The target is an HPt domain-containing protein from Thermodesulfobacteriota, possibly a single domain of it: MVKWQREKLLQELEPEELNELLEIFYLSSKQLTEEIEKALSSGEIDTVREKAHSLKGACATIFLEEAHVLAFNLEKAVSLAEAQNLFKKLKKELKAFWQMLEKRSKDNDK

The starting design is a 65-residue minibinder: MRFARYPRALRRAPGSSRFVEIAVKLFRLIADDSDEEEVLDALISIFGDPDVREALEEAAREFQQ

Folding the sequences together gives this model.
């Protein structure tokens, strides 16, 4: 189960605004994850750090705490091996969240 | 298969001002708990919109008062 502080967002955002934010996050985080995966395959650690920084910010804005911690640590990784291990964990967390968003969208048709 | 139910591409129509409002609300919510500079960088990165950047920088000045 993904730990997500949805209620913090609803303190300031109307439900419609939250839905727009989640759509932005969904698309942005998928693109950032793909960019990180390509950079890791090429050994481009500086690019990994740059994209992890962006993903860290994305996770912080929606209070996705575990993914935020993993992205923070990925940005600070000192070796390619460490970055690959952290990214594997981060991708797993993000995939679980994406699946939750996709299920939420289906359940909210009514 | 049609993809009408997936998140639609967010069109950058004349409505980019609604992202400004959302970004400013998030800044106010997050800035209490985090480093203001880190929050600004995060929101600018997410929205990728010059109007959002300017609005957030203005909001940050208001919080410093």
């Amino acid at each position: 189960m993904v730990k997500w502080q949805r209620e913090k967002l609803l303190q300031e955002l109307e439900p419609e605004e939250l839905n727009e934010l989640l759509e932005i996050f969904y698309l942005s985080s998928k693109q950032l994850t793909e960019e990180i995966e390509k950079a890791l395959s090429s050994g481009e650690i500086d690019t990994v750090r740059e994209k992890a920084h962006s993903l860290k910010g994305a996770c912080a804005t929606i209070f996705l705490e575990e993914a935020h911690v993993l992205a923070f640590n990925l940005e600070k990784a000192v070796s390619l091996a460490e970055a690959q291990n952290l990214f594997k964990k981060l991708k797993k967390e993000l995939k679980a969240f994406w699946q939750m968003l996709e299920k939420r969208s289906k359940d909210n048709d009514k | 298969m049609r993809f009408a139910r997936y998140p639609r591409a967010l069109r950058r129509a004349p409505g980019s001002s609604r992202f400004v409002e959302i970004a400013v609300k998030l800044f106010r919510l997050i800035a209490d708990d985090s480093d203001e500079e880190e929050v600004l960088d995060a929101l600018i990165s997410i929205f990728g919109d010059p109007d959002v950047r300017e609005a957030l920088e203005e909001a940050a000045r208001e919080f410093q008062q």

The site is mostly helical. On the target, an acidic stretch including Glu12, Glu17 and Glu20 lies alongside a largely nonpolar surface including Leu21, Ile24, Ala58, Thr61 and Phe63. The binder meets it mainly with helices 2 and 3. All structures and binding changes here are computed predictions, unconfirmed by measurement. Each round edits the baseline, the best design so far.

## Round 1: three hydrophobic positions

What happens with Leu26Ile/Leu29Phe/Leu43Met, across helices 2 and 3?

Result: The variant underperforms in silico. The original leucines rest against target Leu21, Phe63 and Thr61, respectively, but the variant has no reliable pose. Shape may matter as well as hydrophobicity, though no single edit can be blamed.

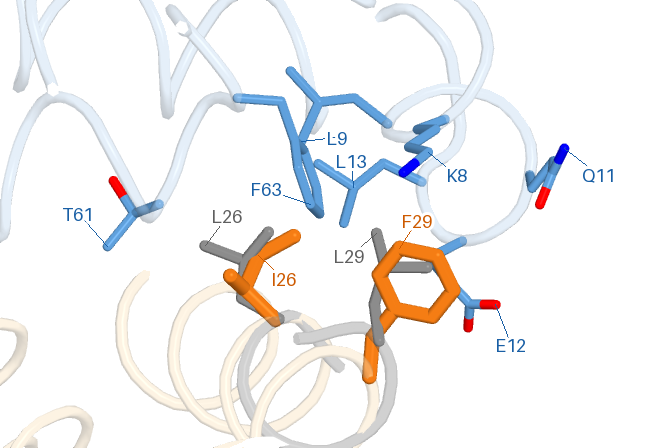
Leu29Phe and Leu26Ile near target Leu9, Glu12 and Phe63, with old side chains gray, new ones orange and target residues blue. The close-ups each come from a single predicted structure, whose polar contacts are dashed; a bond that most other predictions lack is treated as absent in the text.

## Round 2: position 26

How does Leu26Gly fare alone?

Result: Binding is less likely, by the model. The binder can no longer be placed confidently. Glycine removes the side chain that meets target Leu21 and may also loosen helix 2.

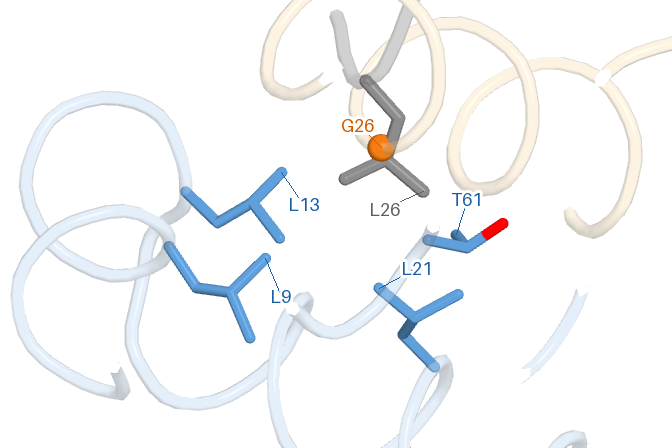
Leu26Gly near target Leu13, Leu21 and Thr61.

## Round 3: position 30

What does Ile30His do in helix 2?

Result: The modelled interaction gets stronger, and His30 enters the baseline. Histidine keeps isoleucine's packing against target Thr61 and Phe63 and adds a hydrogen bond to the Thr61 backbone, the likely source of the gain. Binder Leu26 now reaches Thr61 too.

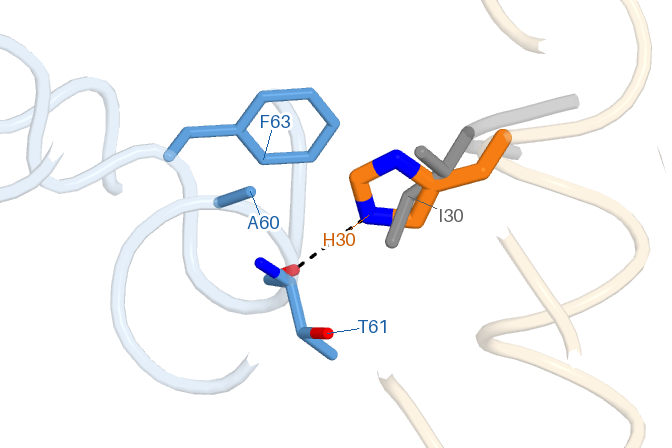
Ile30His beside target Thr61 and Phe63.

## Round 4: position 45

Does Ser45Gly, in helix 3, matter?

Result: The prediction is essentially unchanged, so the baseline stays. Serine only grazes target Ser54 and glycine makes no lasting contact, so there seems little to lose.

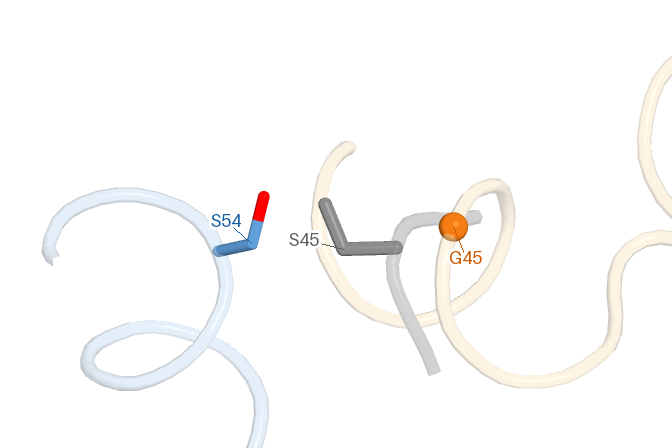
Ser45Gly near target Ser54.

## Round 5: a loop and helix 2

What follows from Arg5Glu/Pro7Val/His30Leu?

Result: This design is less likely to bind, by the model, and its pose is uncertain. Binder loop residues Arg5 and Pro7 have no stable target contacts to lose. Leucine cannot supply His30's side-chain hydrogen bond, but the loop edits may also contribute.

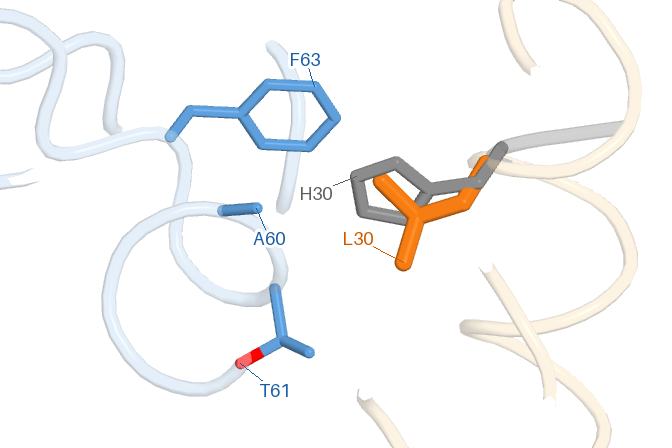
His30Leu beside target Thr61 and Phe63.

## Round 6: a loop and helix 3

How about Pro14Ser/Ala42Asn/Ser45Gly?

Result: The trio outperforms in silico and is carried forward. Loop residue Ser14 stays off the target, Asn42 sits against target Gly57 as alanine did, and Gly45 brushes target Ser54 and its surroundings.

The pose shifts: binder Arg28 gains a salt bridge to target Glu12, binder Glu21 leaves the like-charged target Glu17, and binder Leu43 loses target Thr61. Better charge pairing may explain the gain, but no single edit earns the credit.

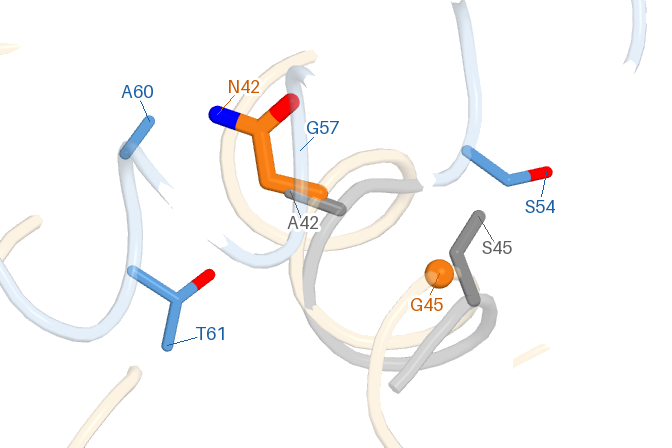
Ala42Asn and Ser45Gly near target Ser54, Gly57 and Thr61.

## Round 7: position 46

Does Ile46Leu, in helix 3, change anything?

Result: The model rates it about level, and the baseline keeps isoleucine. Leucine retains target Phe25 and Ala58 and adds Ile24 and Thr61. This nonpolar patch apparently accepts either isomer.

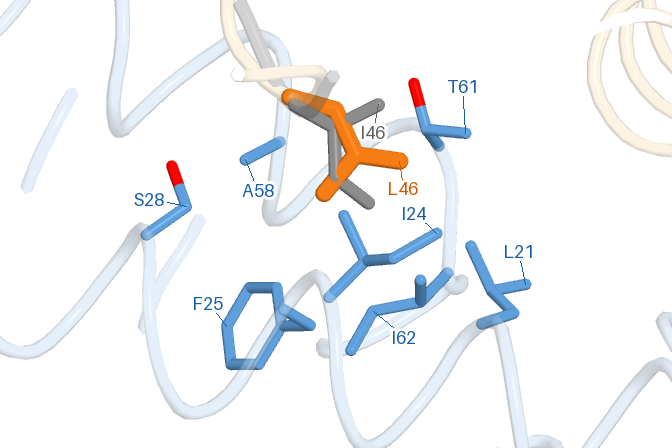
Ile46Leu among target Ile24, Phe25, Ala58 and Thr61.

## Round 8: position 30

What does His30Leu do by itself?

Result: The modelled interaction gets weaker. Leucine still lies against target Thr61 and Phe63, but the hydrogen bond to the Thr61 backbone disappears. Together with round 3, this suggests that the bond is histidine's advantage.

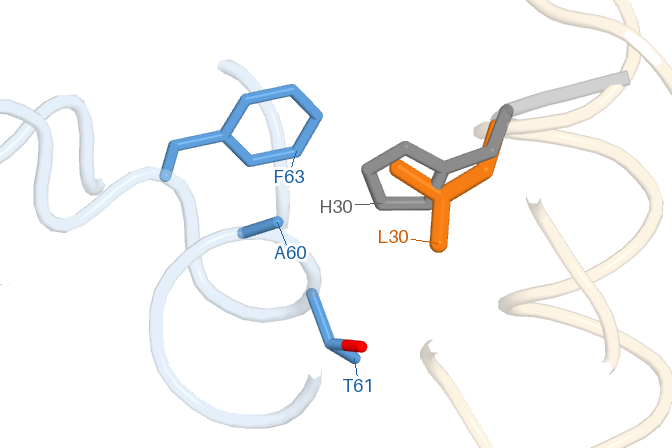
His30Leu next to target Thr61 and Phe63.

## Round 9: position 48

What comes of Gly48Ile, in the loop after helix 3?

Result: Predicted binding is about the same, and the edit is not kept. Isoleucine reaches target Ser28, which glycine does not, and binder Ile46 gains a backbone hydrogen bond to that serine. New contacts do not guarantee a gain.

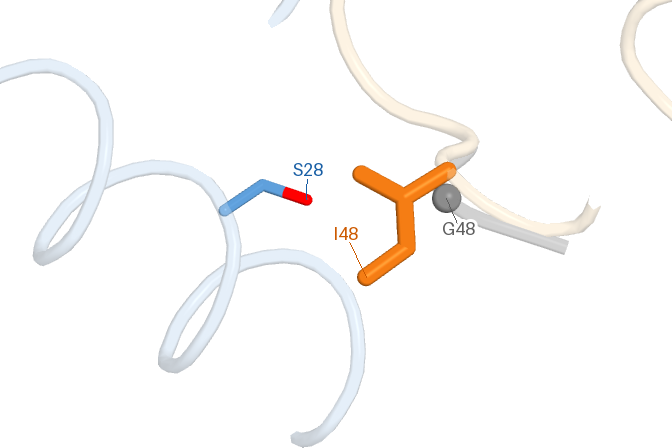
Gly48Ile beside target Ser28.

## Round 10: two charges and a ring

How does Lys25Phe/Arg28Ile/Phe47Leu fare?

Result: It underperforms by a wide margin in silico. No trustworthy pose emerges. The helix 2 edits remove salt bridges from Lys25 to target Glu17 and from Arg28 to target Glu12, while the loop edit replaces the ring resting on target Ile24. Facing acids with greasy side chains is a plausible cause, though the edits are not separated.

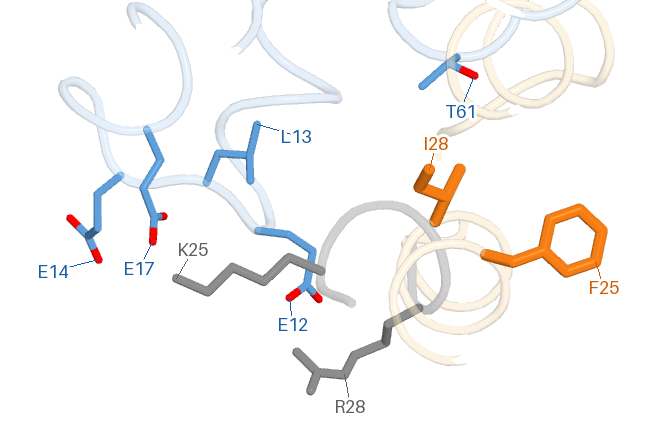
Lys25Phe and Arg28Ile near target Glu12 and Glu17, with the variant laid onto the earlier design's pose.

## Round 11: positions 29, 30 and 46

What about Leu29Phe/His30Asn/Ile46Met?

Result: By the model, binding becomes less likely. Phe29 loses target Leu9, and Asn30 merely skims target Phe63, without histidine's hydrogen bond. The pose moves and the salt bridge from binder Arg28 to target Glu12 breaks. Met46 spreads over more of the nonpolar patch, apparently without making up for these losses.

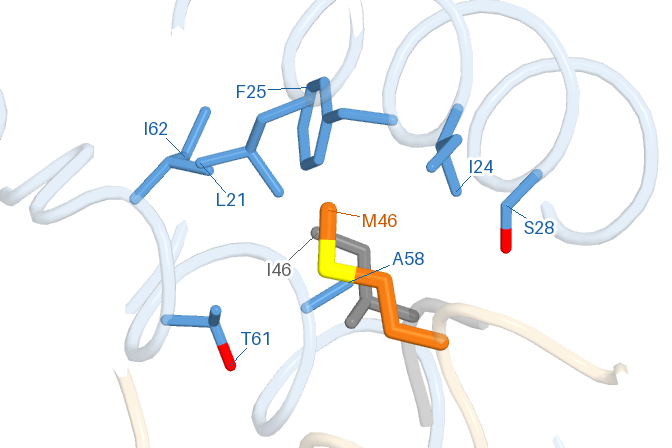
Ile46Met among target Leu21, Ile24, Phe25, Ala58 and Thr61.

## Round 12: positions 21, 42 and 46

Where does Glu21His/Asn42His/Ile46Ser lead?

Result: The modelled interaction weakens. His21 hardly meets target Glu17, and His42 extends from target Gly57 to Ala58 and Thr61. Small, polar Ser46 gives up target Phe25 and Ala58, a plausible cost. The pose also shifts, and binder Asp41 loses its hydrogen bond to target His53.

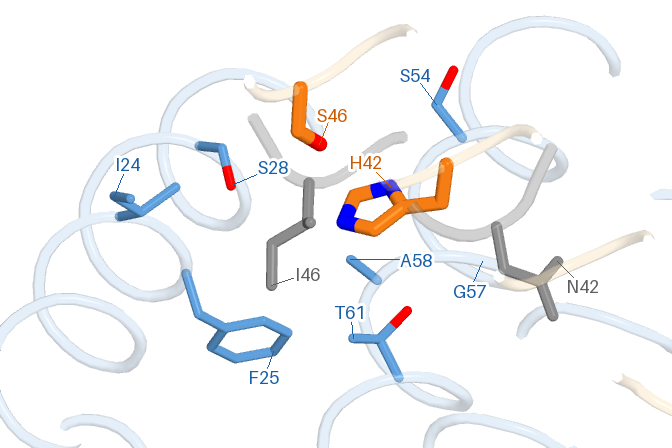
Asn42His and Ile46Ser near target Phe25, Gly57, Ala58 and Thr61.

## Round 13: position 22

What does Ile22Arg do in helix 2?

Result: Arginine underperforms isoleucine in silico. It keeps the packing on target Glu17 and forms salt bridges with Glu17 and Glu20, yet binder Arg18 and Lys25 lose their packing on target Glu20 and Glu12, respectively. Another positive charge may crowd neighbours that already serve these acids.

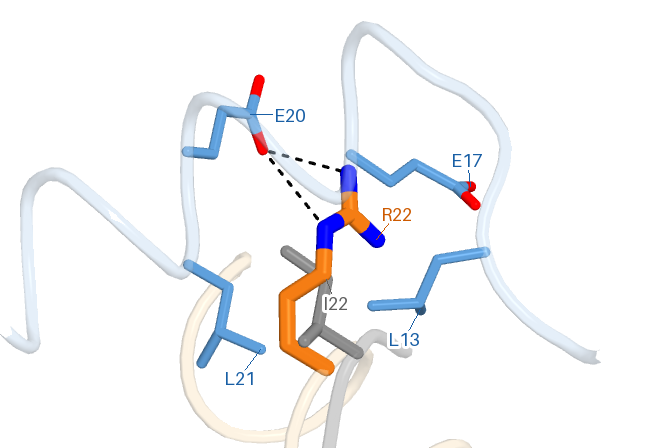
Ile22Arg near target Glu17, Glu20 and Leu21.

## Round 14: position 60

Does Ala60Leu, in the binder's helix 4, make a difference?

Result: The design is more likely to bind, by the model, and becomes the baseline. Neither side chain steadily touches the target, so contacts do not explain this. An effect on the binder's own fold is possible.

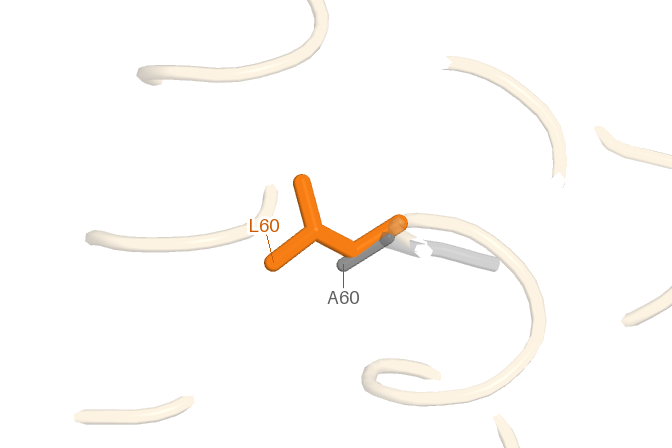
Ala60Leu in the binder, with no target residue close enough to draw.

## Round 15: positions 22, 45 and 46

What happens with Ile22Tyr/Gly45Lys/Ile46Thr?

Result: The modelled interaction is weaker. Tyr22 adds a hydrogen bond to target Glu20, Lys45 lies along target His53, Ser54 and Gly57, and Thr46 hydrogen-bonds to target Thr61. However, position 46 loses target Phe25, Ala58 and its backbone bond to Ser28. As in round 12, leaving that patch may cost more than the new contacts return.

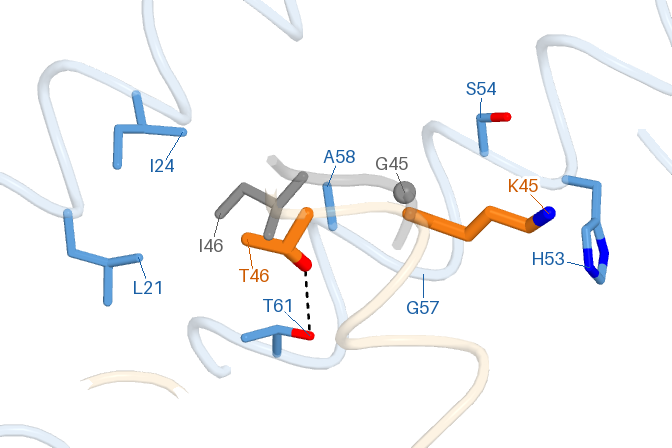
Ile46Thr and Gly45Lys near target His53, Ser54, Ala58 and Thr61.

## Round 16: positions 19, 46 and 48

How does Phe19Gln/Ile46Leu/Gly48Ile fare?

Result: The combination outperforms in silico and is kept. In helix 2, Gln19 rests on target Ile24 as phenylalanine did. Leu46 adds target Ile24 and Thr61, Ile48 reaches target Leu27 and Ser28, and binder Ile22 gains target Leu21. Ile46Leu and Gly48Ile were each neutral on an earlier baseline, so the gain could come from Gln19, the combination or the changed background.

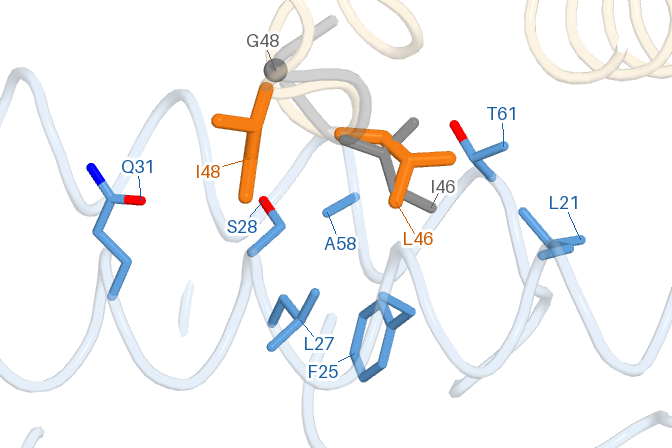
Ile46Leu and Gly48Ile near target Phe25, Leu27, Ser28 and Thr61.

## The design and its target

The best design overall comes from round 16: MRFARYPRALRRASGSSRQVEIAVKLFRLHADDSDEEEVLDNLIGLFIDPDVREALEEALREFQQ

It carries Pro14Ser/Phe19Gln/Ile30His/Ala42Asn/Ser45Gly/Ile46Leu/Gly48Ile/Ala60Leu. It far outperforms the start in silico, with a confidently predicted interface.

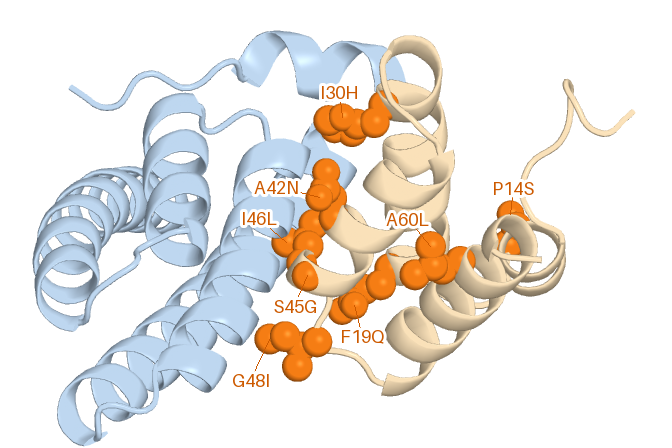
The whole final complex, with the target pale blue, the binder pale orange and side chains that differ from the start as orange spheres.

What does this target want? The predictions favor positive side chains at binder positions 18, 25 and 28, facing target Glu16 and Glu20, Glu17, and Glu12, respectively. They favor histidine at binder position 30, which both packs and hydrogen-bonds to the target's Thr61 backbone.

Nonpolar side chains carry much of the rest: binder Ile22 and Leu26 on target Leu21, Leu29 on target Leu9 and Phe63, and leucine or isoleucine at 46 on target Phe25 and Ala58. Binder Phe47 and Ile48 extend this surface, while binder Asp41 hydrogen-bonds to target His53.

The predictions argue against glycine at binder position 26, leucine at 30 and arginine at 22. On the less certain evidence of combined edits, they also disfavor small polar residues at 46, phenylalanine at 29 and hydrophobic replacements for the charges at 25 and 28.